Q: The target is tubulin-specific chaperone A from leotiomyceta: MAPPSKIAIATGSVLRLVKEEASYHKEIAQQEERITKLEASAGDENKEYTLRQEKQALAETRNVLPSMKTKISAALEKLEEALEANRDGGAEASAEDISKAEEAVAKGKEALGQAS

The starting binder is a nanobody, numbered sequentially along its chain: QVQLQESGGGLVQAGDSLRLSCAASGRTSSTKYMGWFRQAPGKEREFVAGINLLISRAHYADFVKGRFTISRDNVKNTVYLQMNSLKPEDTAVYYCAASEFVAREMEEGDVDYWGQGTQVTVSS

Backbone model:
Amino acid sequence: MAPPSKIAIATGSVLRLVKEEASYHKEIAQQEERITKLEASAGDENKEYTLRQEKQALAETRNVLPSMKTKISAALEKLEEALEANRDGGAEASAEDISKAEEAVAKGKEALGQAS
Amino acid sequence: QVQLQESGGGLVQAGDSLRLSCAASGRTSSTKYMGWFRQAPGKEREFVAGINLLISRAHYADFVKGRFTISRDNVKNTVYLQMNSLKPEDTAVYYCAASEFVAREMEEGDVDYWGQGTQVTVSS
Repeated sequence: MAPPSKIAIATGSVLRLVKEEASYHKEIAQQEERITKLEASAGDENKEYTLRQEKQALAETRNVLPSMKTKISAALEKLEEALEANRDGGAEASAEDISKAEEAVAKGKEALGQAS
Repeated sequence: QVQLQESGGGLVQAGDSLRLSCAASGRTSSTKYMGWFRQAPGKEREFVAGINLLISRAHYADFVKGRFTISRDNVKNTVYLQMNSLKPEDTAVYYCAASEFVAREMEEGDVDYWGQGTQVTVSS
């Protein structure tokens, strides 16, 4: 089996990071829903403690997102550099690898624009 | 560079419980996710449960339906799968899995490191 191209490796890195960031956004949405439901419930003496713990967990999850954007940006830069190098004279990548890479570039740019 | 060692498998009867353990060793600092897959004879390996090690958040396949619980020991780099109310259809080889990547439910291609597997057999 031939080794994967530089483009294929960089494509995988971008797609993994984008998928990972999307996972954290889904986790945040679930945490926010739990907090909203808890705030609306008829509380007992444990409600305030539980709510504090859930809010702390949400804050910790949110704190992961800034580093994700930095990593996505770096991976995207590497992928675009690999694509440019392939066009300039190293046409080793297959048409399939290039197509997947261009899709990954689009997804990476979309992910960076999703941050407020 | 990460080694995973499972233990705790065996032969039990329907309705019984088992607890699987998976110890991680080696360069574990980049590992973000640990979990369990299983493979029954003639079937593809399927996700069972996983835990995001950064935020201690667990995720389960739909077929688990609260019967299995994944947990971790932060000190020992070990995760556990507590399996309750076992059914004959739970019979499979159970594999510990680890990844430098996080997803809610992992696919086989997302896994960076596999254990050797431990057999769980549930007789009716």

Where do they meet?

A: On a helical face of the target. The nanobody's CDR2 lies against target Y24, E27 and T61, while CDR3 runs from target R16 to Q30. Every structure and outcome here is predicted by a model, and none is measured.

Q: In CDR2, I55 packs against target Y24 and T61. What does I55→M do?

A: It is predicted to be beneficial, and this variant becomes the parent, the basis for further replacements. M55 keeps those contacts and reaches target E60. Binder R57 gains a salt bridge to E60 and a hydrogen bond to T61, although binder R104 loses its bridge to target E27. The flexible, unbranched methionine probably lets the loop settle closer.

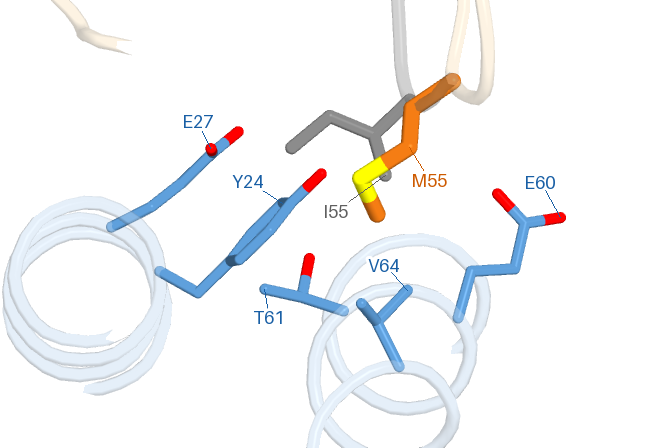
I55→M beside target Y24, E60 and T61, with the old side chain gray, the new one orange and target residues blue. Only one of the repeated predictions is pictured each time, with dashes for its possible hydrogen bonds; the text counts only contacts that most of the models share.

Q: Next are A103→V and G109→N in CDR3. A103 grazes target K19 and S23, and G109 grazes target R16.

A: Predicted binding is stronger, so both carry forward. V103 packs against K19, binder V102 gains contact with target Y24, and N109 remains peripheral. Valine may cover the lysine's hydrocarbon stem better, but the two effects cannot be separated here.

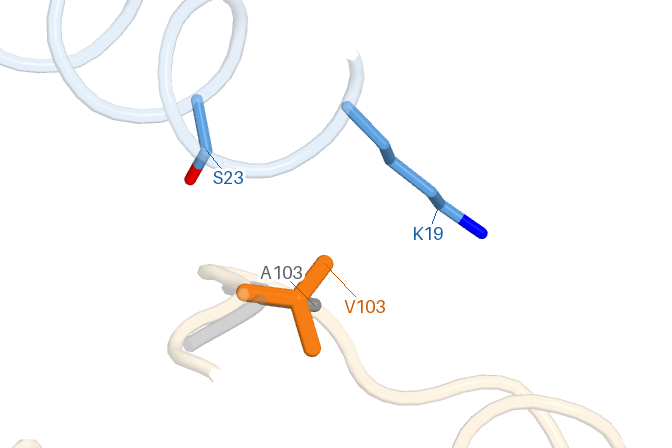
A103→V with target K19 and S23.

Q: K32 in CDR1 sits near a like charge, target K71. What about K32→N?

A: It is predicted to be neutral, and the parent stays. N32 has no lasting target contact. Binder S99 gains a hydrogen bond to target R16, but binder F101 trades target E20 for L17, and binder R57 loses packing on target A57. Gains and losses may cancel.

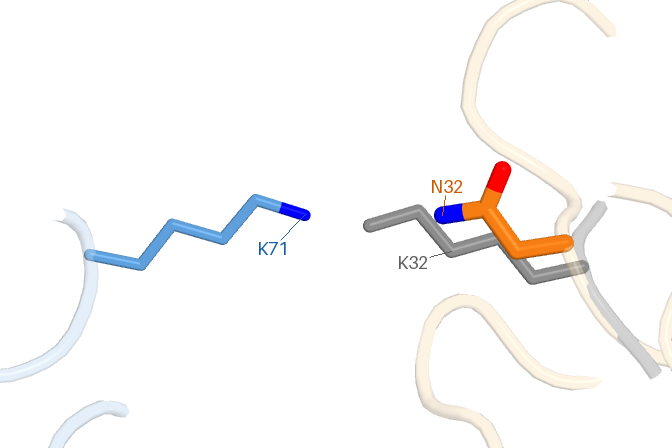
K32→N with target K71.

Q: M55 now rests on target E60 and T61. What happens on reversing it, M55→I?

A: Predicted binding is weaker, so methionine stays. I55 keeps only T61, and binder R57 loses its hold on target A57 and E60. This supports the idea that methionine helps position the arginine.

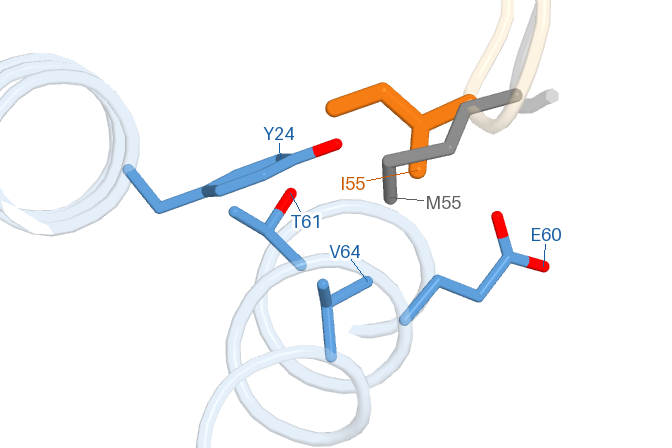
M55→I with target E60 and T61.

Q: Suppose M55→I, at that same patch, comes with F101→Y in CDR3, where F101 packs against target R16, K19 and E20.

A: The pair is predicted to be strongly deleterious and is dropped. The model finds no reliable binding arrangement, so contacts cannot explain why the loss exceeds that from I55 alone.

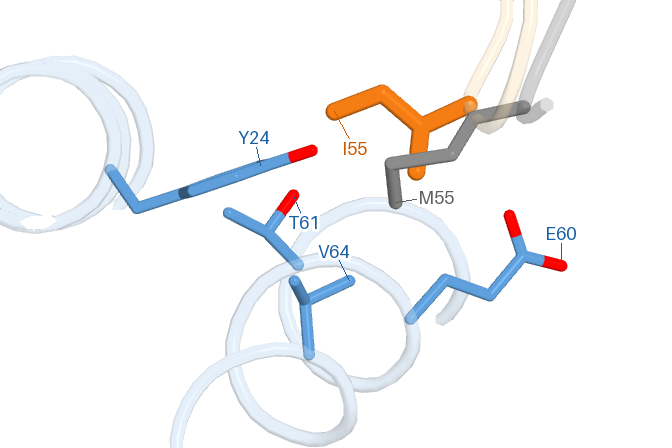
M55→I with target Y24, E60, T61 and V64.

Q: And K32→N with F101→Y? The lysine is near target K71, and the phenylalanine lies on R16, K19 and E20.

A: This variant is more likely to bind, by the model, and becomes the parent. Y101 packs on target R16 and L17, S99 again bonds to R16, and the backbone of binder V102 hydrogen-bonds to E20. Since N32 alone was neutral, tyrosine seems to contribute, perhaps because a ring with a polar tip suits this partly charged surface. Its benefit appears only alongside N32 and M55.

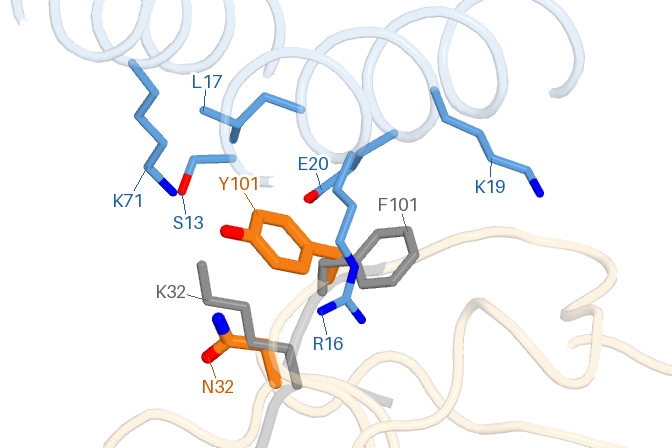
F101→Y and K32→N with target R16, L17, E20 and K71.

Q: In CDR3, V103 packs on target K19 and V111 brushes target R16. How do V103→A and V111→F fare?

A: Predicted binding is much weaker, and both valines stay. No dependable pose emerges. Lost packing at 103 or crowding at 111 could be responsible.

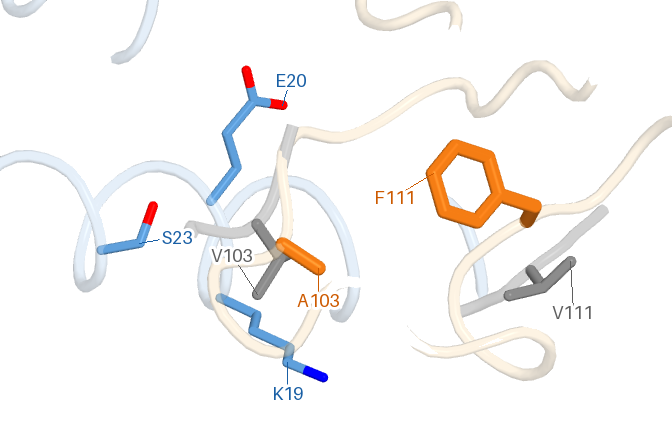
V103→A and V111→F with target K19, E20 and S23.

Q: R104 hydrogen-bonds to target Q30 and, through its own backbone, to target S23. What about R104→N?

A: The replacement is predicted to be beneficial and joins the parent. N104 keeps the S23 bond and gives up Q30. The contacts show no gain, though a short, neutral side chain may sit more comfortably near the target's positive K26.

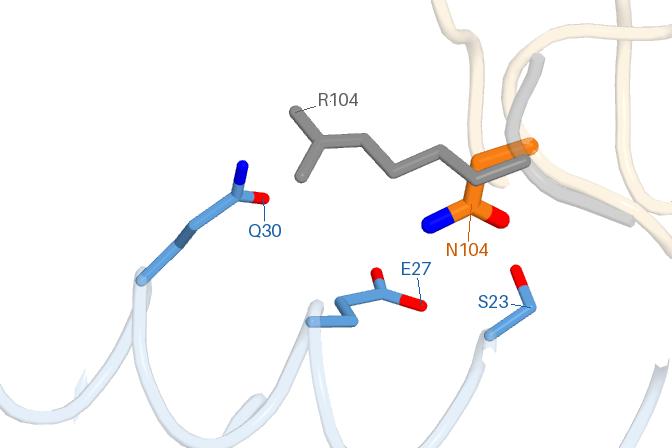
R104→N with target S23, E27 and Q30.

Q: N104 has just that backbone bond to S23. What does N104→D do?

A: The variant is less likely to bind, by the model, so asparagine stays. D104 forms a salt bridge with target K26 but loses the S23 bond. The backbone bond may be worth more, and nearby target E27 could repel the acid.

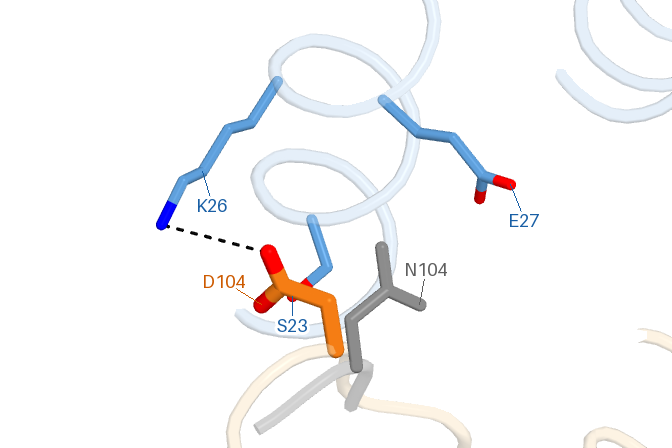
N104→D with target S23, K26 and E27.

Q: Consider L54→G with R57→N in CDR2. L54 skims target Y24. R57 bridges to target E27 and E60, and hydrogen-bonds to T61 and the backbone of A57.

A: Together they are predicted to be deleterious, and neither is kept. G54 has no stable contact, N57 reaches only E27, and binder M55 loses its packing on target V64. Binder H59 gains a bond to E27. Losing arginine's reach is a plausible cause, though glycine may also loosen the loop.

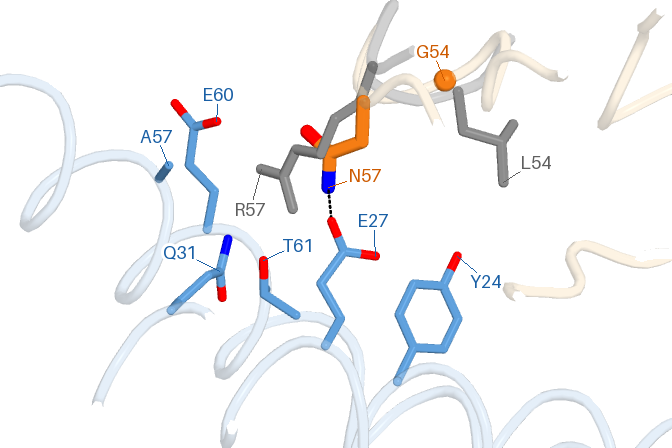
R57→N and L54→G with target Y24, E27, A57, E60 and T61.

Q: What of M55→Y with N104→T? M55 packs on target E60 and V64, and N104 bonds to target S23.

A: Predicted binding is far weaker, and the parent stands. T104 keeps its bond and adds one to the backbone of S23. Y55 retains V64 but loses E60, while binder R57 loses its bond to target A57. The rigid ring may fit poorly, but threonine could share the blame.

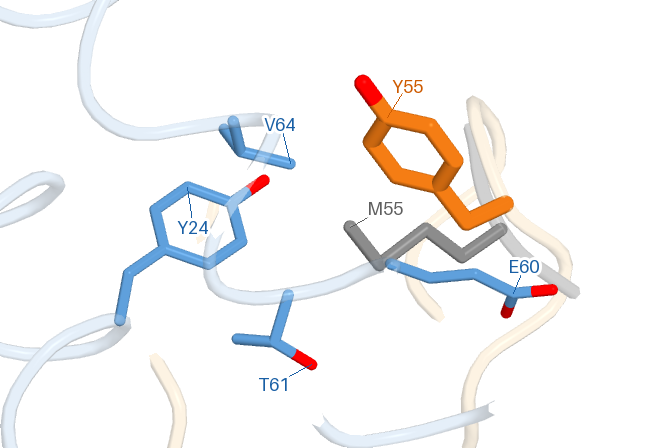
M55→Y with target Y24, E60, T61 and V64.

Q: R57 links target E27, A57, E60 and T61. How does R57→K compare?

A: It is predicted to be strongly deleterious and is discarded. K57 bridges only to E27, and binder M55 comes off target V64. Charge alone appears insufficient, since arginine's broad guanidinium group can donate hydrogen bonds to more partners than lysine's amine.

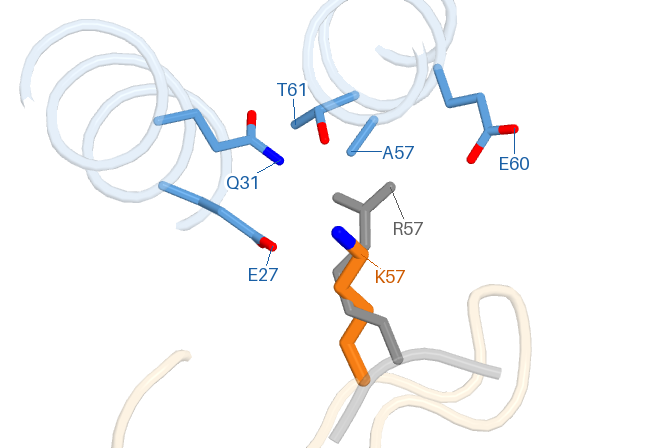
R57→K with target E27, A57, E60 and T61.

Q: Back at N104, with its backbone bond to target S23, what about N104→K?

A: This variant is much less likely to bind, by the model, so N104 remains. K104 keeps the S23 bond and reaches target Q30, as arginine did. The contacts do not explain the drop, though both long, positive side chains may be unwelcome near target K26.

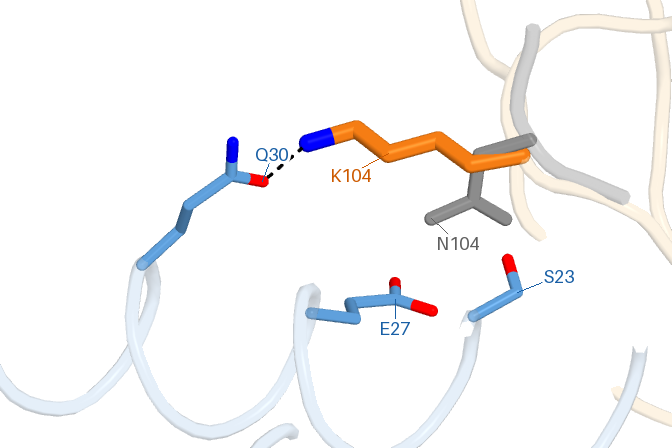
N104→K with target S23, E27 and Q30.

Q: D110 in CDR3 forms a salt bridge with target K19 and a backbone hydrogen bond to target R16. What does D110→F do?

A: Predicted binding falls sharply, and aspartate stays. The model cannot place the binder with confidence. A bulky, uncharged ring presumably cannot replace an acid on this basic patch.

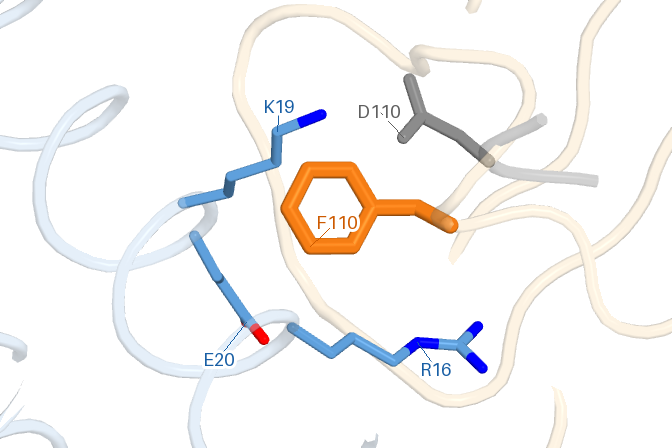
D110→F with target R16, K19 and E20.

Q: And R57→V, where the arginine holds target E27, A57, E60 and T61?

A: Predicted binding is much weaker, so R57 is retained. V57 only grazes E27. Binder M55 loses target V64, and binder V102 loses its bond to target E20. New contacts from binder H59 and N104 apparently cannot compensate. A short, nonpolar side chain has no way to span the two glutamates.

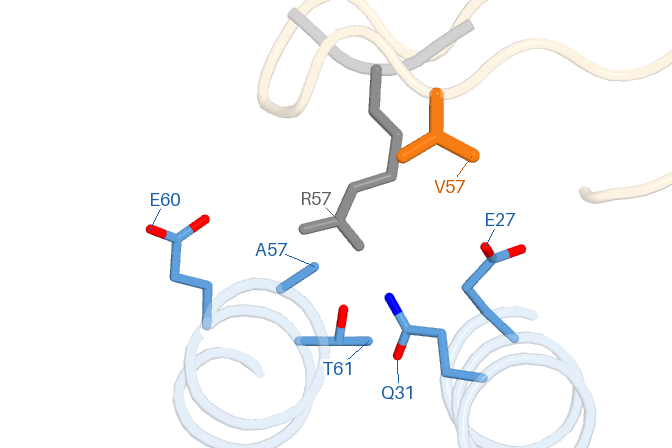
R57→V with target E27, A57, E60 and T61.

Q: N52 in CDR2 hydrogen-bonds to target Y24, and N104 to target S23. What about N52→F with N104→R?

A: The pair is predicted to be highly deleterious and is set aside. No trustworthy pose results. Arginine was already less favorable at 104, and phenylalanine may add to the cost by removing the Y24 bond.

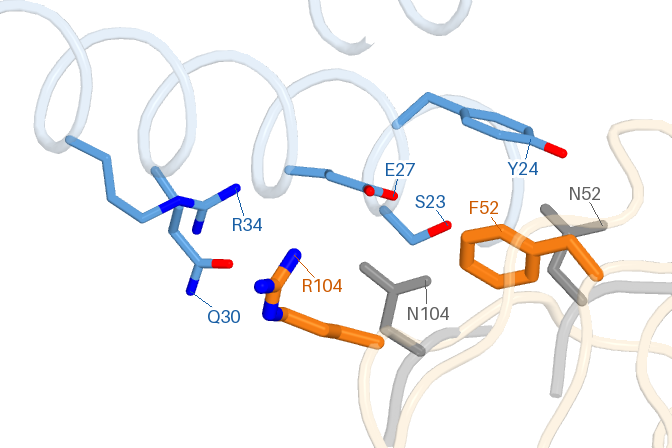
N104→R and N52→F with target S23, Y24, E27 and Q30.

Q: Take R57→Y with D112→R. R57 bridges to target E27 and E60, and D112 in CDR3 bridges to target R16.

A: The variant is far less likely to bind, by the model, and the parent is unchanged. Its placement is uncertain. Both replacements remove complementary charges, and R112 would face another arginine, so either could be responsible.

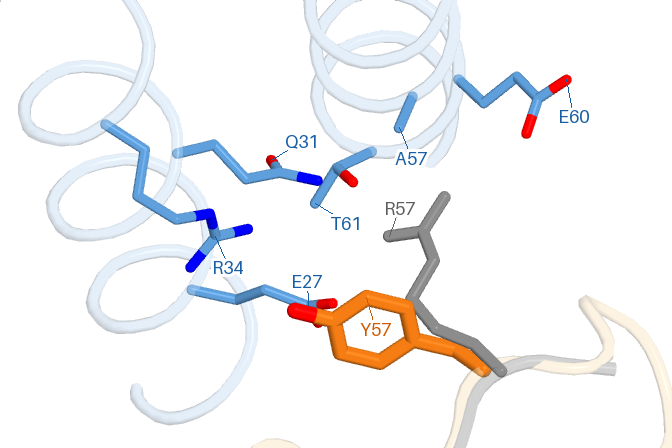
R57→Y, laid onto the parent's pose, with target E27, A57, E60 and T61.

Q: What about V103→A with N104→R, where V103 packs on target K19 and N104 bonds to target S23?

A: Predicted binding is far weaker, and neither is adopted. There is no convincing pose to inspect. An earlier parent carried R104 beside V103 and still bound in the model, which suggests that the valine matters.

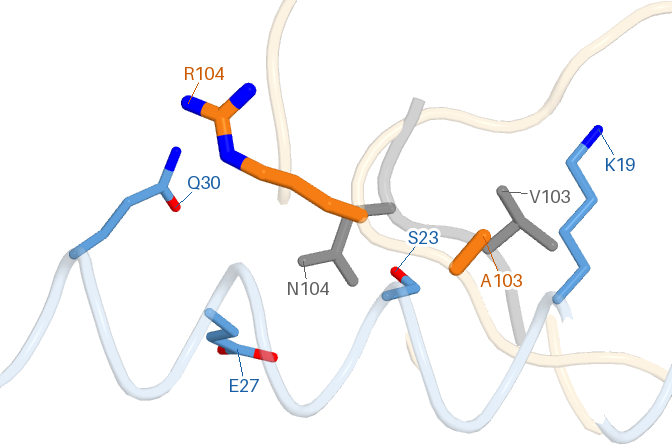
N104→R and V103→A, laid onto the parent's pose, with target K19, S23, E27 and Q30.

Q: Which design is best overall?

A: The one carrying K32→N, I55→M, F101→Y, A103→V, R104→N and G109→N. Its predicted binding is much stronger than the starting binder's, although confidence in the interface is only moderate.

Its sequence is: QVQLQESGGGLVQAGDSLRLSCAASGRTSSTNYMGWFRQAPGKEREFVAGINLLMSRAHYADFVKGRFTISRDNVKNTVYLQMNSLKPEDTAVYYCAASEYVVNEMEENDVDYWGQGTQVTVSS

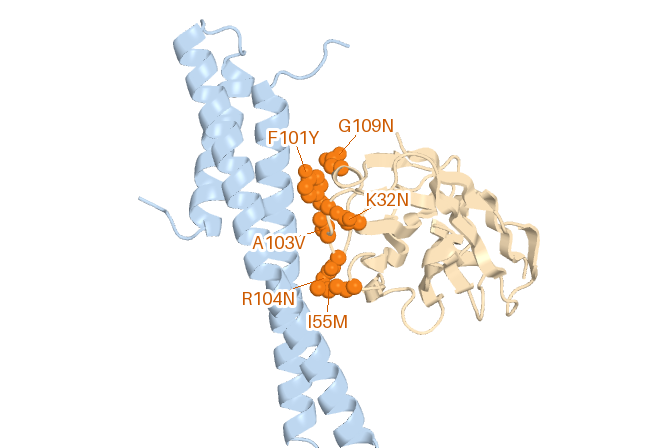
The final complex, with the target pale blue, the binder pale orange and side chains that differ from the start as orange spheres.

Q: What does this target want from a binder?

A: In CDR2, the predictions favor arginine at 57, spanning target E27 and E60, with a flexible methionine at 55 against target E60 and V64. The small, polar N52 bonds to target Y24.

In CDR3, they favor tyrosine at 101 on target R16 and L17, in company with binder N32, and valines at 102 and 103 against target E20, Y24 and K19. Position 104 does best with a short, neutral asparagine whose backbone bonds to target S23. Binder acids E107, D110 and D112 meet target K19 and R16, although only D110 is tested alone.

The predictions disfavor replacing R57, even with lysine, returning to isoleucine at 55, placing either charge at 104 and swapping the acid at 110 for a ring. On evidence from paired replacements only, they also argue against shrinking 103, putting bulky rings at 52, 55 or 111, and reversing the charge at 112.